Changing a minibinder against a Chitinophagaceae DUF4878 protein

The target is a DUF4878 domain-containing protein from Chitinophagaceae.

Target sequence: MKSFIWIILILLAACTGKQPEYRKAEDALDAGREYINATLQGDFSRAAFYTVTDEKNKQLLLLTEKNYREKDKEGRQQYRTASINIAEVKELTDSTTAIHYSNSFDKEPHILQVVKRNQTWLVDLGSSQ

Starting binder sequence: SEEEEERLEKLLKPLRKEYYQLYFQGEGDPEILRKIKNLLKEYKKSDDPEKKEEIRKEIEELLKQLQ

The two are predicted to dock like this:
Amino acid sequence: MKSFIWIILILLAACTGKQPEYRKAEDALDAGREYINATLQGDFSRAAFYTVTDEKNKQLLLLTEKNYREKDKEGRQQYRTASINIAEVKELTDSTTAIHYSNSFDKEPHILQVVKRNQTWLVDLGSSQ
Amino acid sequence: SEEEEERLEKLLKPLRKEYYQLYFQGEGDPEILRKIKNLLKEYKKSDDPEKKEEIRKEIEELLKQLQ
């Protein structure tokens, strides 16, 4: 008869007890590395933690995840084992760093913009290439 | 001098690139990589060419320890 309160408590515990706690990035390079490695491993929960929270970045991250999930099993395995080549790291301002990189899977050049907001370094996909 | 600064930067640039590569790949002793990171910060803050030269040499030596 009074099971409704018990169900509510279980649902609240399930929501709070499962979330991983990721380490706050120490600097721009750290945020960039965490983001790039997370996307290579298909860990989009971790990638989101290191990404600016706004609607544009959310949509771009969903697209990145969709591209990952559209790979077949062999493609995902090769992607997860891709090596990273760092071409250049440019500190554009005290709060903006651009990381020029590629990976061995697609070999395409990328520019990852990392920004400092509220004392936290995060990837801004909206200004990244 | 500007010439001395440009020479030091030319010598440092390849060492800094090697550090970035190791850092992103997760290769090498984490303690050595942290030392290199701190030395790169000190290099950026310094205005003393003799200190910058010493920092560059120390970074080079630390990178050799990772090989």

All structures and binding effects described here are computed predictions, not measurements.

Step 1 makes two changes in the binder's first helix, Tyr20Lys and Gln21Ile. Tyr20 rests against target Leu29, Ile86 and Val89, while Gln21 hydrogen bonds to the backbone of target Ile84 and Ile86 and touches Asn85. The pair is predicted to diminish binding sharply. No reliable bound structure emerges, so there are no new contacts to read. Placing a charge on a hydrophobic patch is a plausible cause.

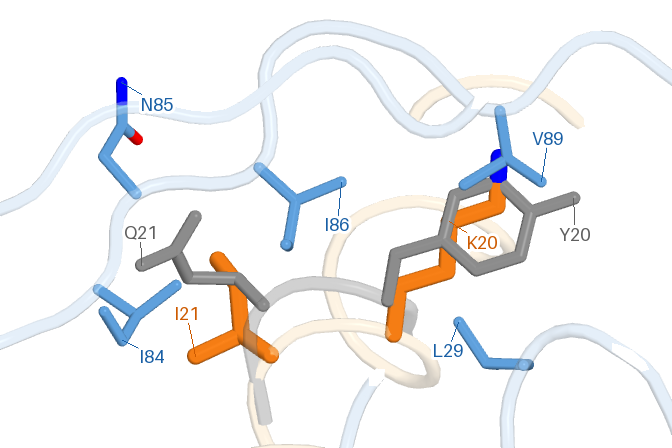
Tyr20Lys and Gln21Ile near target Leu29, Ile84, Ile86 and Val89, with old side chains gray, new ones orange and target residues blue. Only one of the repeated predictions is pictured each time, with dashes for its possible hydrogen bonds; a bond that most other predictions lack is treated as absent in the text.

Step 2 tries Phe24Tyr and Lys44Glu. Phe24 sits among target Leu29, Gly32, Arg33, Ile36, Ile84, Ile86 and Ile99, and Lys44, on the binder's second helix, forms a salt bridge with target Glu91. Predicted binding diminishes. The tyrosine hydrogen bonds to the backbone of target Leu29 and Arg33 but leaves Ile36, Ile84 and Ile99, and the glutamate finds no lasting partner. A hydroxyl may suit this greasy pocket poorly, though the two changes are not separated.

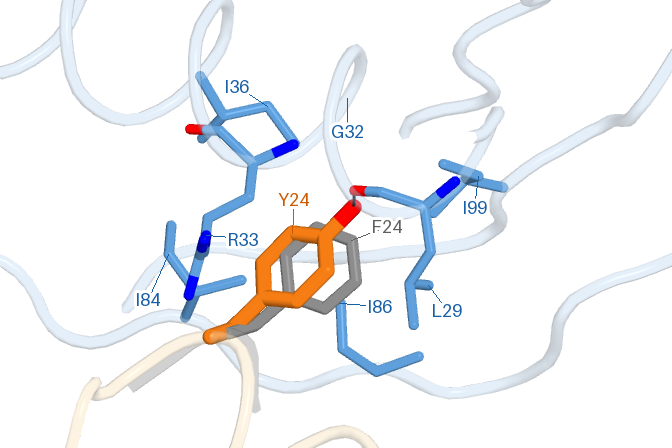
Phe24Tyr among target Leu29, Arg33, Ile36, Ile84 and Ile86.

Step 3 combines Gln21Lys with Tyr23Lys. Gln21 holds the backbone of the target's strand, and Tyr23 lies against target Leu29, Asp30 and Arg33, hydrogen bonding to the latter two. This is predicted to diminish binding greatly, and the complex cannot be modelled with confidence. Presumably the lysines cannot replace the contacts on the target's strand and helix together.

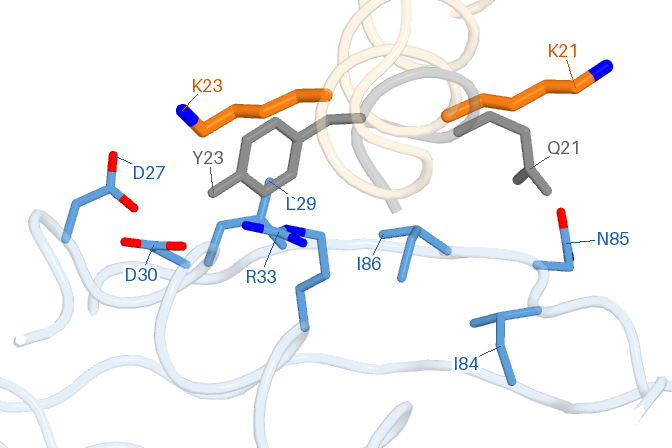
Gln21Lys and Tyr23Lys with target Leu29, Asp30, Arg33, Ile84 and Ile86.

In step 4, Gln21Ile and Lys44Met replace the glutamine bonded to the target's strand and the lysine paired with target Glu91. Predicted binding stays about level. The isoleucine only grazes target Ile84, Asn85 and Ile86, the methionine makes no stable contact, and binder Phe24 gains a backbone hydrogen bond to target Asn37. Since Gln21Ile is tolerated here, Tyr20Lys looks the likelier culprit in step 1.

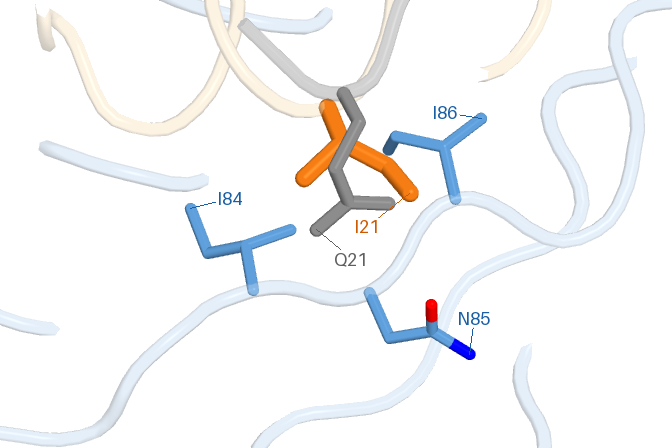
Gln21Ile beside target Ile84, Asn85 and Ile86.

Step 5 brings Glu18Arg and Tyr43Trp, one on each binder helix, at positions with no persistent target contact. The pair is predicted to leave binding essentially unchanged. Neither new side chain engages the target, which probably explains why.

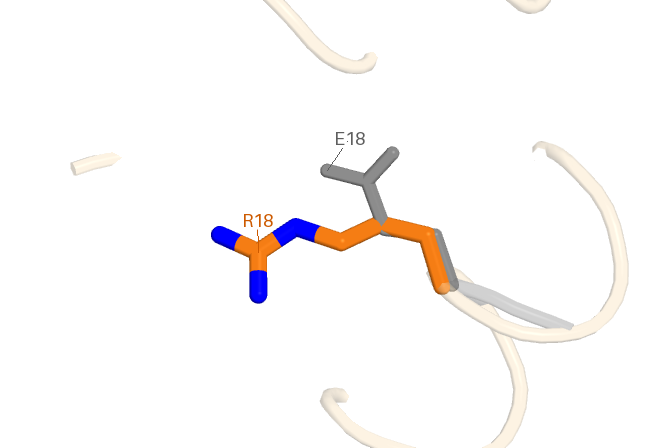
Glu18Arg, with no target residue near enough to be drawn.

Step 6 is Tyr20Ala alone, removing the ring that lies on target Leu29, Ile86 and Val89. It is predicted to boost binding, and this variant becomes the working design. Alanine still touches Leu29 and Ile86. Binder Arg16 now reaches target Val89 and Glu91, and binder Lys13 forms a salt bridge with target Glu88. In exchange, binder Phe24 loses target Leu29 and Ile99, and binder Lys37 loses target Asp27. The small side chain may let the helix settle better along the target's strand.

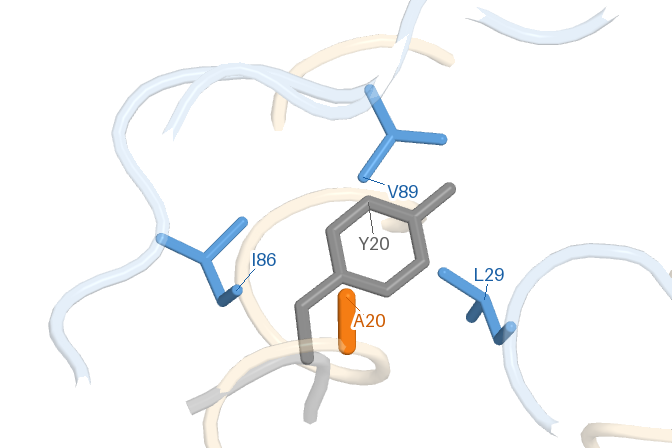
Tyr20Ala facing target Leu29, Ile86 and Val89.

Step 7 makes Phe24Val and Gln25Asn. Phe24 at this point contacts target Gly32, Arg33, Ile36, Ile84 and Ile86, whereas Gln25 merely brushes Ile84. Together they are predicted to boost binding, and both are carried forward. Valine touches target Leu29, Arg33, Ile84 and Ile86, with a backbone hydrogen bond to Asn37, and asparagine lies against Ile84 and bonds to its backbone. Binder Gln21 packs less against target Ile86, and binder Lys44 lets go of target Asp94. The shorter amide may be better placed for the strand, but neither change can take the credit alone.

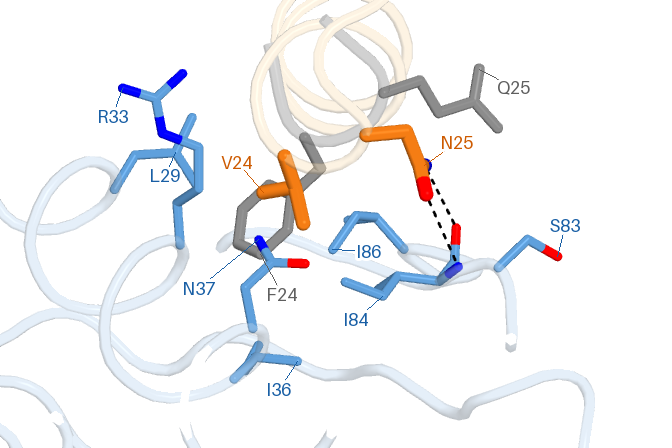
Phe24Val and Gln25Asn with target Leu29, Arg33, Asn37, Ile84 and Ile86.

Step 8 tests Tyr23Lys by itself, replacing the ring that covers target Leu29 and hydrogen bonds to Asp30 and Arg33. Modelled binding diminishes steeply, even though the lysine keeps Leu29 and forms salt bridges with target Asp27 and Asp30. It has no contact with Arg33, and binder Val24 slips off both Leu29 and Arg33. Salt bridges seem a poor trade for this packing, and the target's arginine may repel the new charge.

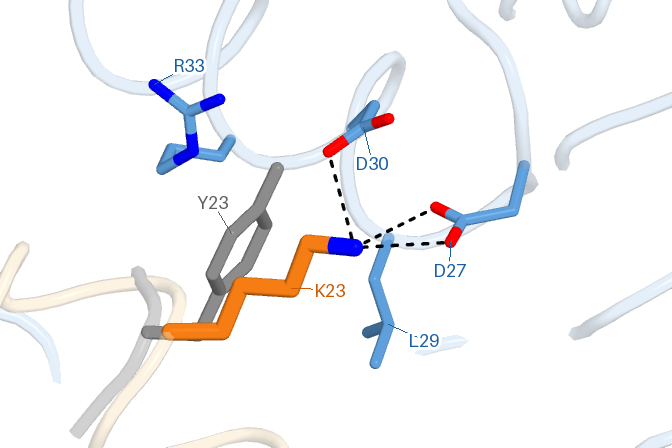
Tyr23Lys near target Asp27, Leu29, Asp30 and Arg33.

Step 9 pairs Arg16His with Lys17Phe. Arg16 leans on target Val89 and forms a salt bridge with Glu91, while Lys17 touches target Ala87. The changes are predicted to diminish binding by a wide margin. Histidine keeps Val89 without the salt bridge, phenylalanine spreads over target Ile86, Ala87 and Glu88, and binder Ala20 loses Ile86. The bulky ring may be propping the helix away from the strand.

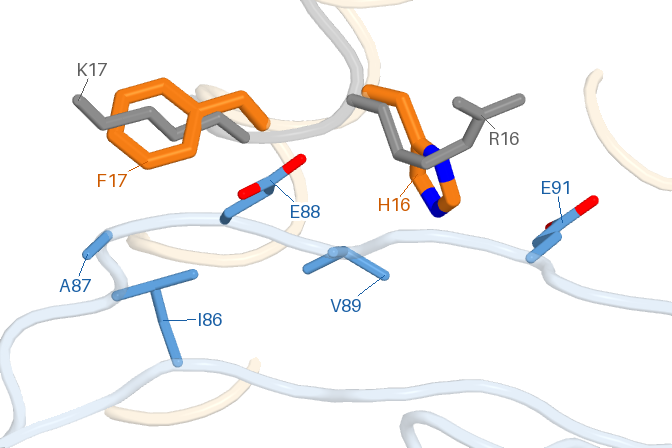
Arg16His and Lys17Phe along target Ile86, Ala87, Glu88, Val89 and Glu91.

Step 10 introduces Lys13Arg and Asn25Leu. Lys13 pairs with target Glu88, and Asn25 bonds to the backbone of target Ile84. The prediction is diminished binding. Arginine touches Glu88 without a salt bridge, and leucine, whose side chain cannot hydrogen bond, only skims Ile84. Binder Ala20 and Val24 also lose some packing. Either missing polar contact could be responsible.

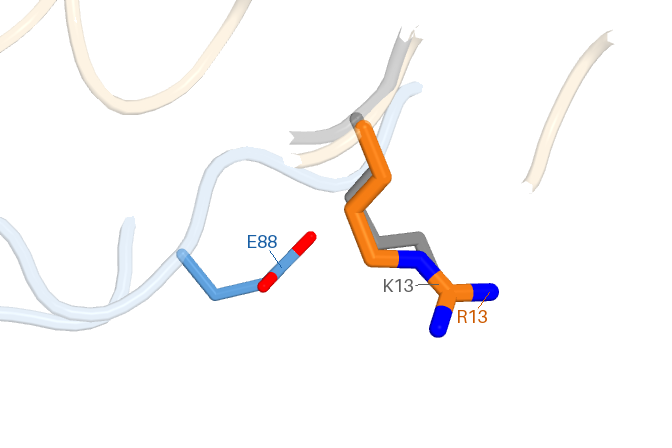
Lys13Arg next to target Glu88.

Step 11 is Tyr19Trp, at a binder position that rests on target Leu29. This is predicted to diminish binding. Tryptophan keeps Leu29 and binder Lys37 gains a salt bridge with target Asp30, but binder Arg16 loses its bridge to target Glu91 and binder Tyr23 no longer packs against Asp30. The larger ring may disturb its neighbours without reaching anything new.

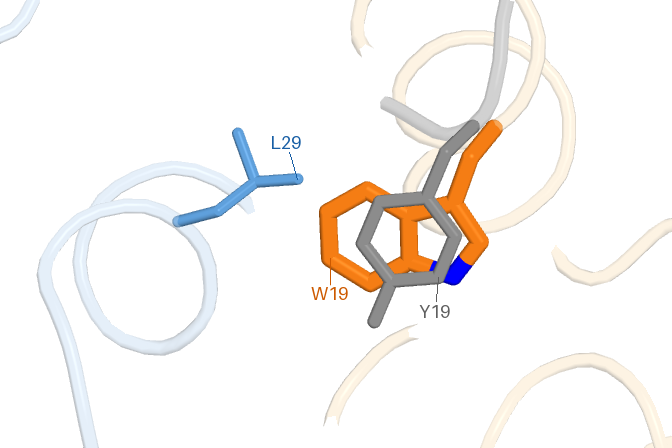
Tyr19Trp against target Leu29.

In step 12, Arg16Phe and Tyr23Leu replace the arginine on target Val89 and Glu91 and the tyrosine on target Leu29, Asp30 and Arg33. Predicted binding holds roughly steady, so the working design stands. Phenylalanine contacts Leu29, Val89 and Glu91, while leucine keeps Leu29 and Arg33. Binder Lys17 and Gln21 gain packing with target Ile86, and binder Lys37 pairs with target Asp30. These gains may offset the polar bonds given up.

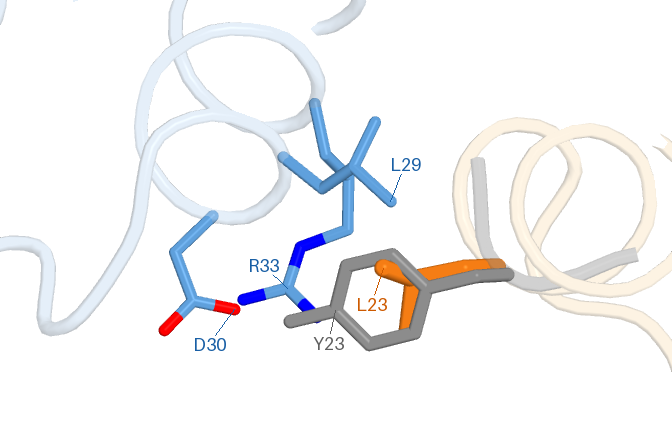
Tyr23Leu beside target Leu29, Asp30 and Arg33.

Step 13 tries Arg16Lys and Tyr23Phe, again replacing the residues that bond to target Glu91 and to target Asp30 and Arg33. Little effect on binding is predicted, and neither is kept. Lysine scarcely reaches target Val89 and Glu91, and phenylalanine retains the tyrosine's packing without its hydrogen bonds. With steps 8 and 12, this suggests that binder position 23 needs a hydrophobic body more than a hydroxyl.

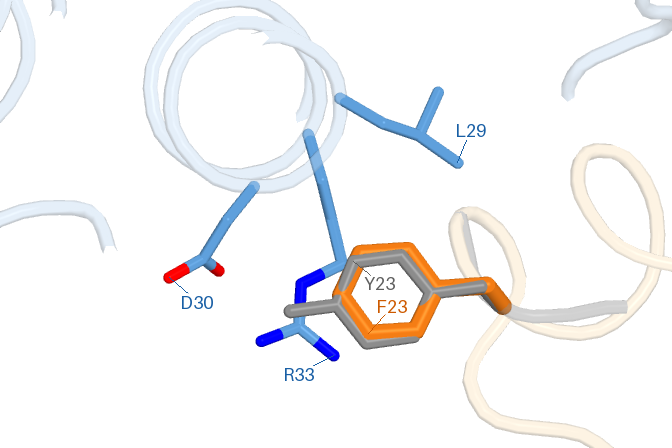
Tyr23Phe with target Leu29, Asp30 and Arg33.

Step 14 restores two starting residues through Ala20Tyr and Asn25Gln. Ala20 sits on target Leu29 and Ile86, and Asn25 holds the backbone of target Ile84. The reversal is predicted to diminish binding severely. Tyrosine regains target Val89, while binder Arg16 loses Val89, the salt bridges to target Glu88 and Glu91 disappear, and glutamine hardly meets Ile84. This mirrors step 6 and suggests that bulk at position 20 keeps the earlier helix turns off the target, although the lost hydrogen bond may also matter.

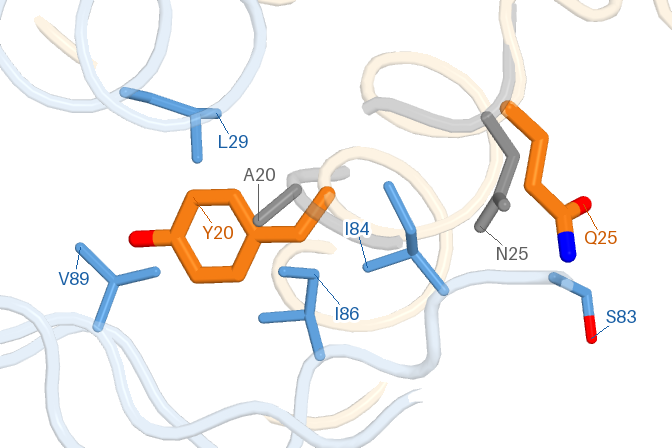
Ala20Tyr and Asn25Gln near target Leu29, Ile84, Ile86 and Val89.

Step 15 combines Arg16Asn and Gln21Leu. Arg16 contacts target Val89 and Glu91, and Gln21 bonds to the backbone of target Ile84 and Ile86. Binding is expected to diminish. Asparagine makes only glancing contact with Val89, and leucine lies on target Asn85 and Ile86 without hydrogen bonds. Both positions tolerate other changes, so the cost may come from loosening them together, or from asparagine being too short.

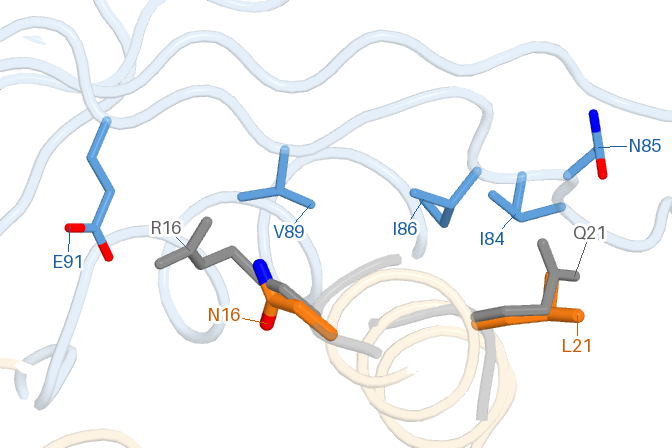
Arg16Asn and Gln21Leu along target Ile84, Asn85, Ile86, Val89 and Glu91.

Step 16 makes only Arg16Met, replacing the residue that lies on target Val89 and pairs with Glu91. Computed binding is about the same, and arginine stays. Methionine keeps Val89, while binder Lys37 pairs with target Asp30 and binder Lys44 touches Glu91. The arginine's salt bridge therefore appears dispensable.

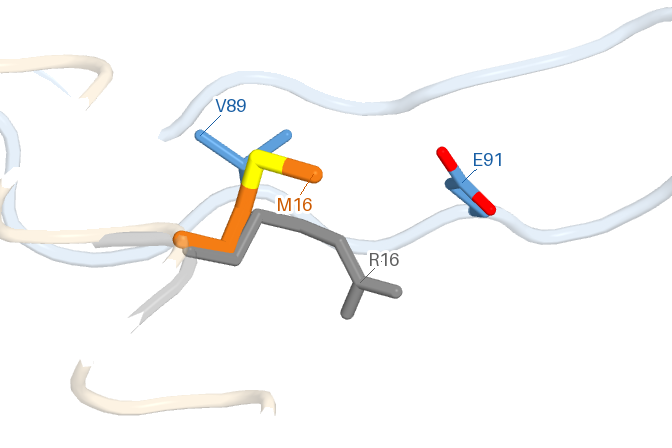
Arg16Met beside target Val89 and Glu91.

Step 17 brings Val24Leu and Lys45Glu. Val24 touches target Leu29, Arg33, Ile84 and Ile86, while Lys45, on the binder's second helix, has no regular partner on the target. The pair is predicted to boost binding and joins the working design. Leucine keeps the backbone bond to target Asn37 and the valine's packing except for Ile86, and the glutamate stays clear of the target. Binder Lys17 gains Ile86, binder Lys37 pairs with target Asp30, and binder Gln21 loses target Asn85. Leucine may fill the pocket better, but the contacts do not clearly explain the gain or show which change provides it.

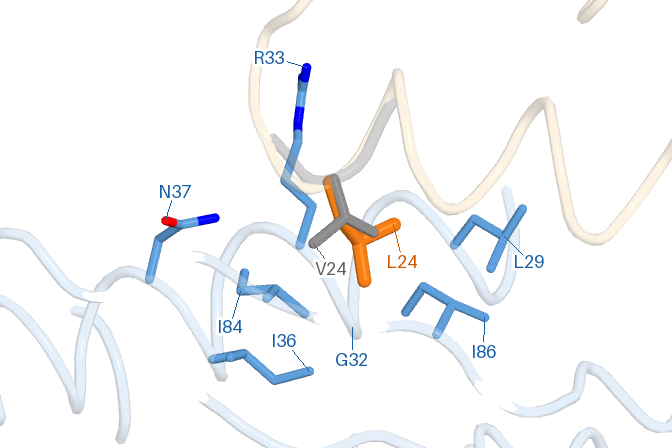
Val24Leu among target Leu29, Arg33, Asn37, Ile84 and Ile86.

Step 18 is Lys17Met, at a binder position now touching target Ile86 and Ala87. Predicted binding diminishes, so lysine stays. Methionine contacts target Ala87 and Glu88, leaving Ile86, which binder Leu24 picks up. Losing a positive charge near the acidic Glu88 may contribute, as it may have in step 9.

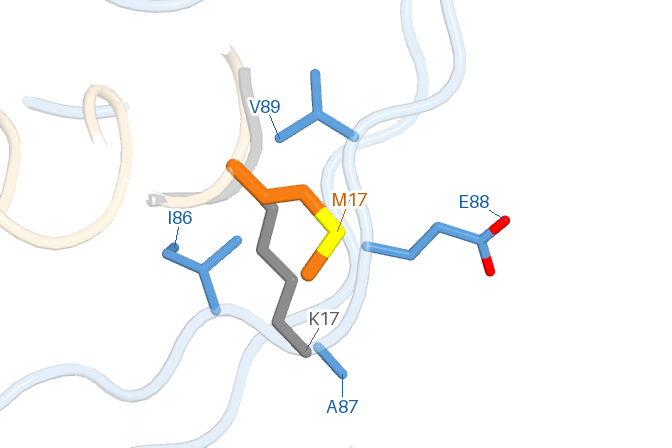
Lys17Met near target Ile86, Ala87, Glu88 and Val89.

The best design overall is the one from step 17, carrying Tyr20Ala, Phe24Leu, Gln25Asn and Lys45Glu relative to the start. Together these are predicted to boost binding greatly, and the interface is modelled with confidence.

Final binder sequence: SEEEEERLEKLLKPLRKEYAQLYLNGEGDPEILRKIKNLLKEYKESDDPEKKEEIRKEIEELLKQLQ

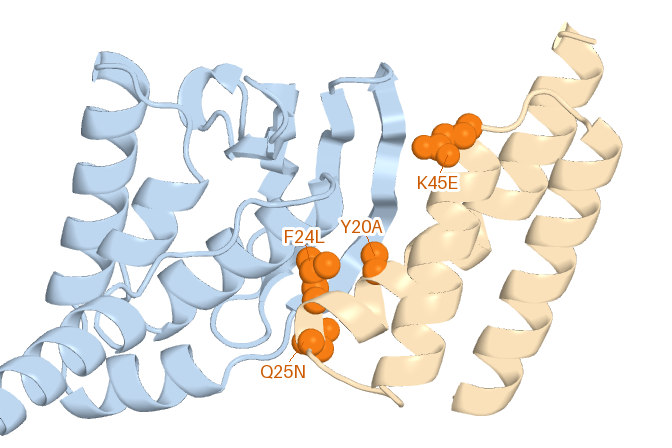
The whole final complex, with the target pale blue, the binder pale orange and the side chains that differ from the start shown as orange spheres.

The predictions favor a binder that lays one helix between the target's helix at Leu29 to Asn37 and its strand at Ile84 to Glu91. Binder positions 20, 23 and 24 form the hydrophobic centre. Position 20 does best small, with alanine against target Leu29 and Ile86. Position 23 needs a sizeable uncharged side chain across target Leu29 and Arg33: tyrosine serves, and phenylalanine and leucine are tolerated in the pairs tested. Position 24 suits a nonpolar residue, with valine and then leucine appearing in favored pairs.

Along the target's strand, the favored design bonds to the backbone through binder Asn25 and Gln21, though the glutamine is replaceable in at least one setting. It keeps lysine at 17, and lysine at 13 opposite target Glu88. Position 16 accepts several long or large side chains near target Val89. The binder's second helix contributes mainly Lys37, which pairs with target Glu26 and Asp30.

The predictions argue against lysine at 23, tyrosine at 20, tryptophan at 19 and methionine at 17. From paired changes only, they also disfavor lysine at 20, tyrosine at 24, phenylalanine at 17 and giving up asparagine at 25. Extra salt bridges are not expected to rescue binding when the central packing is disrupted.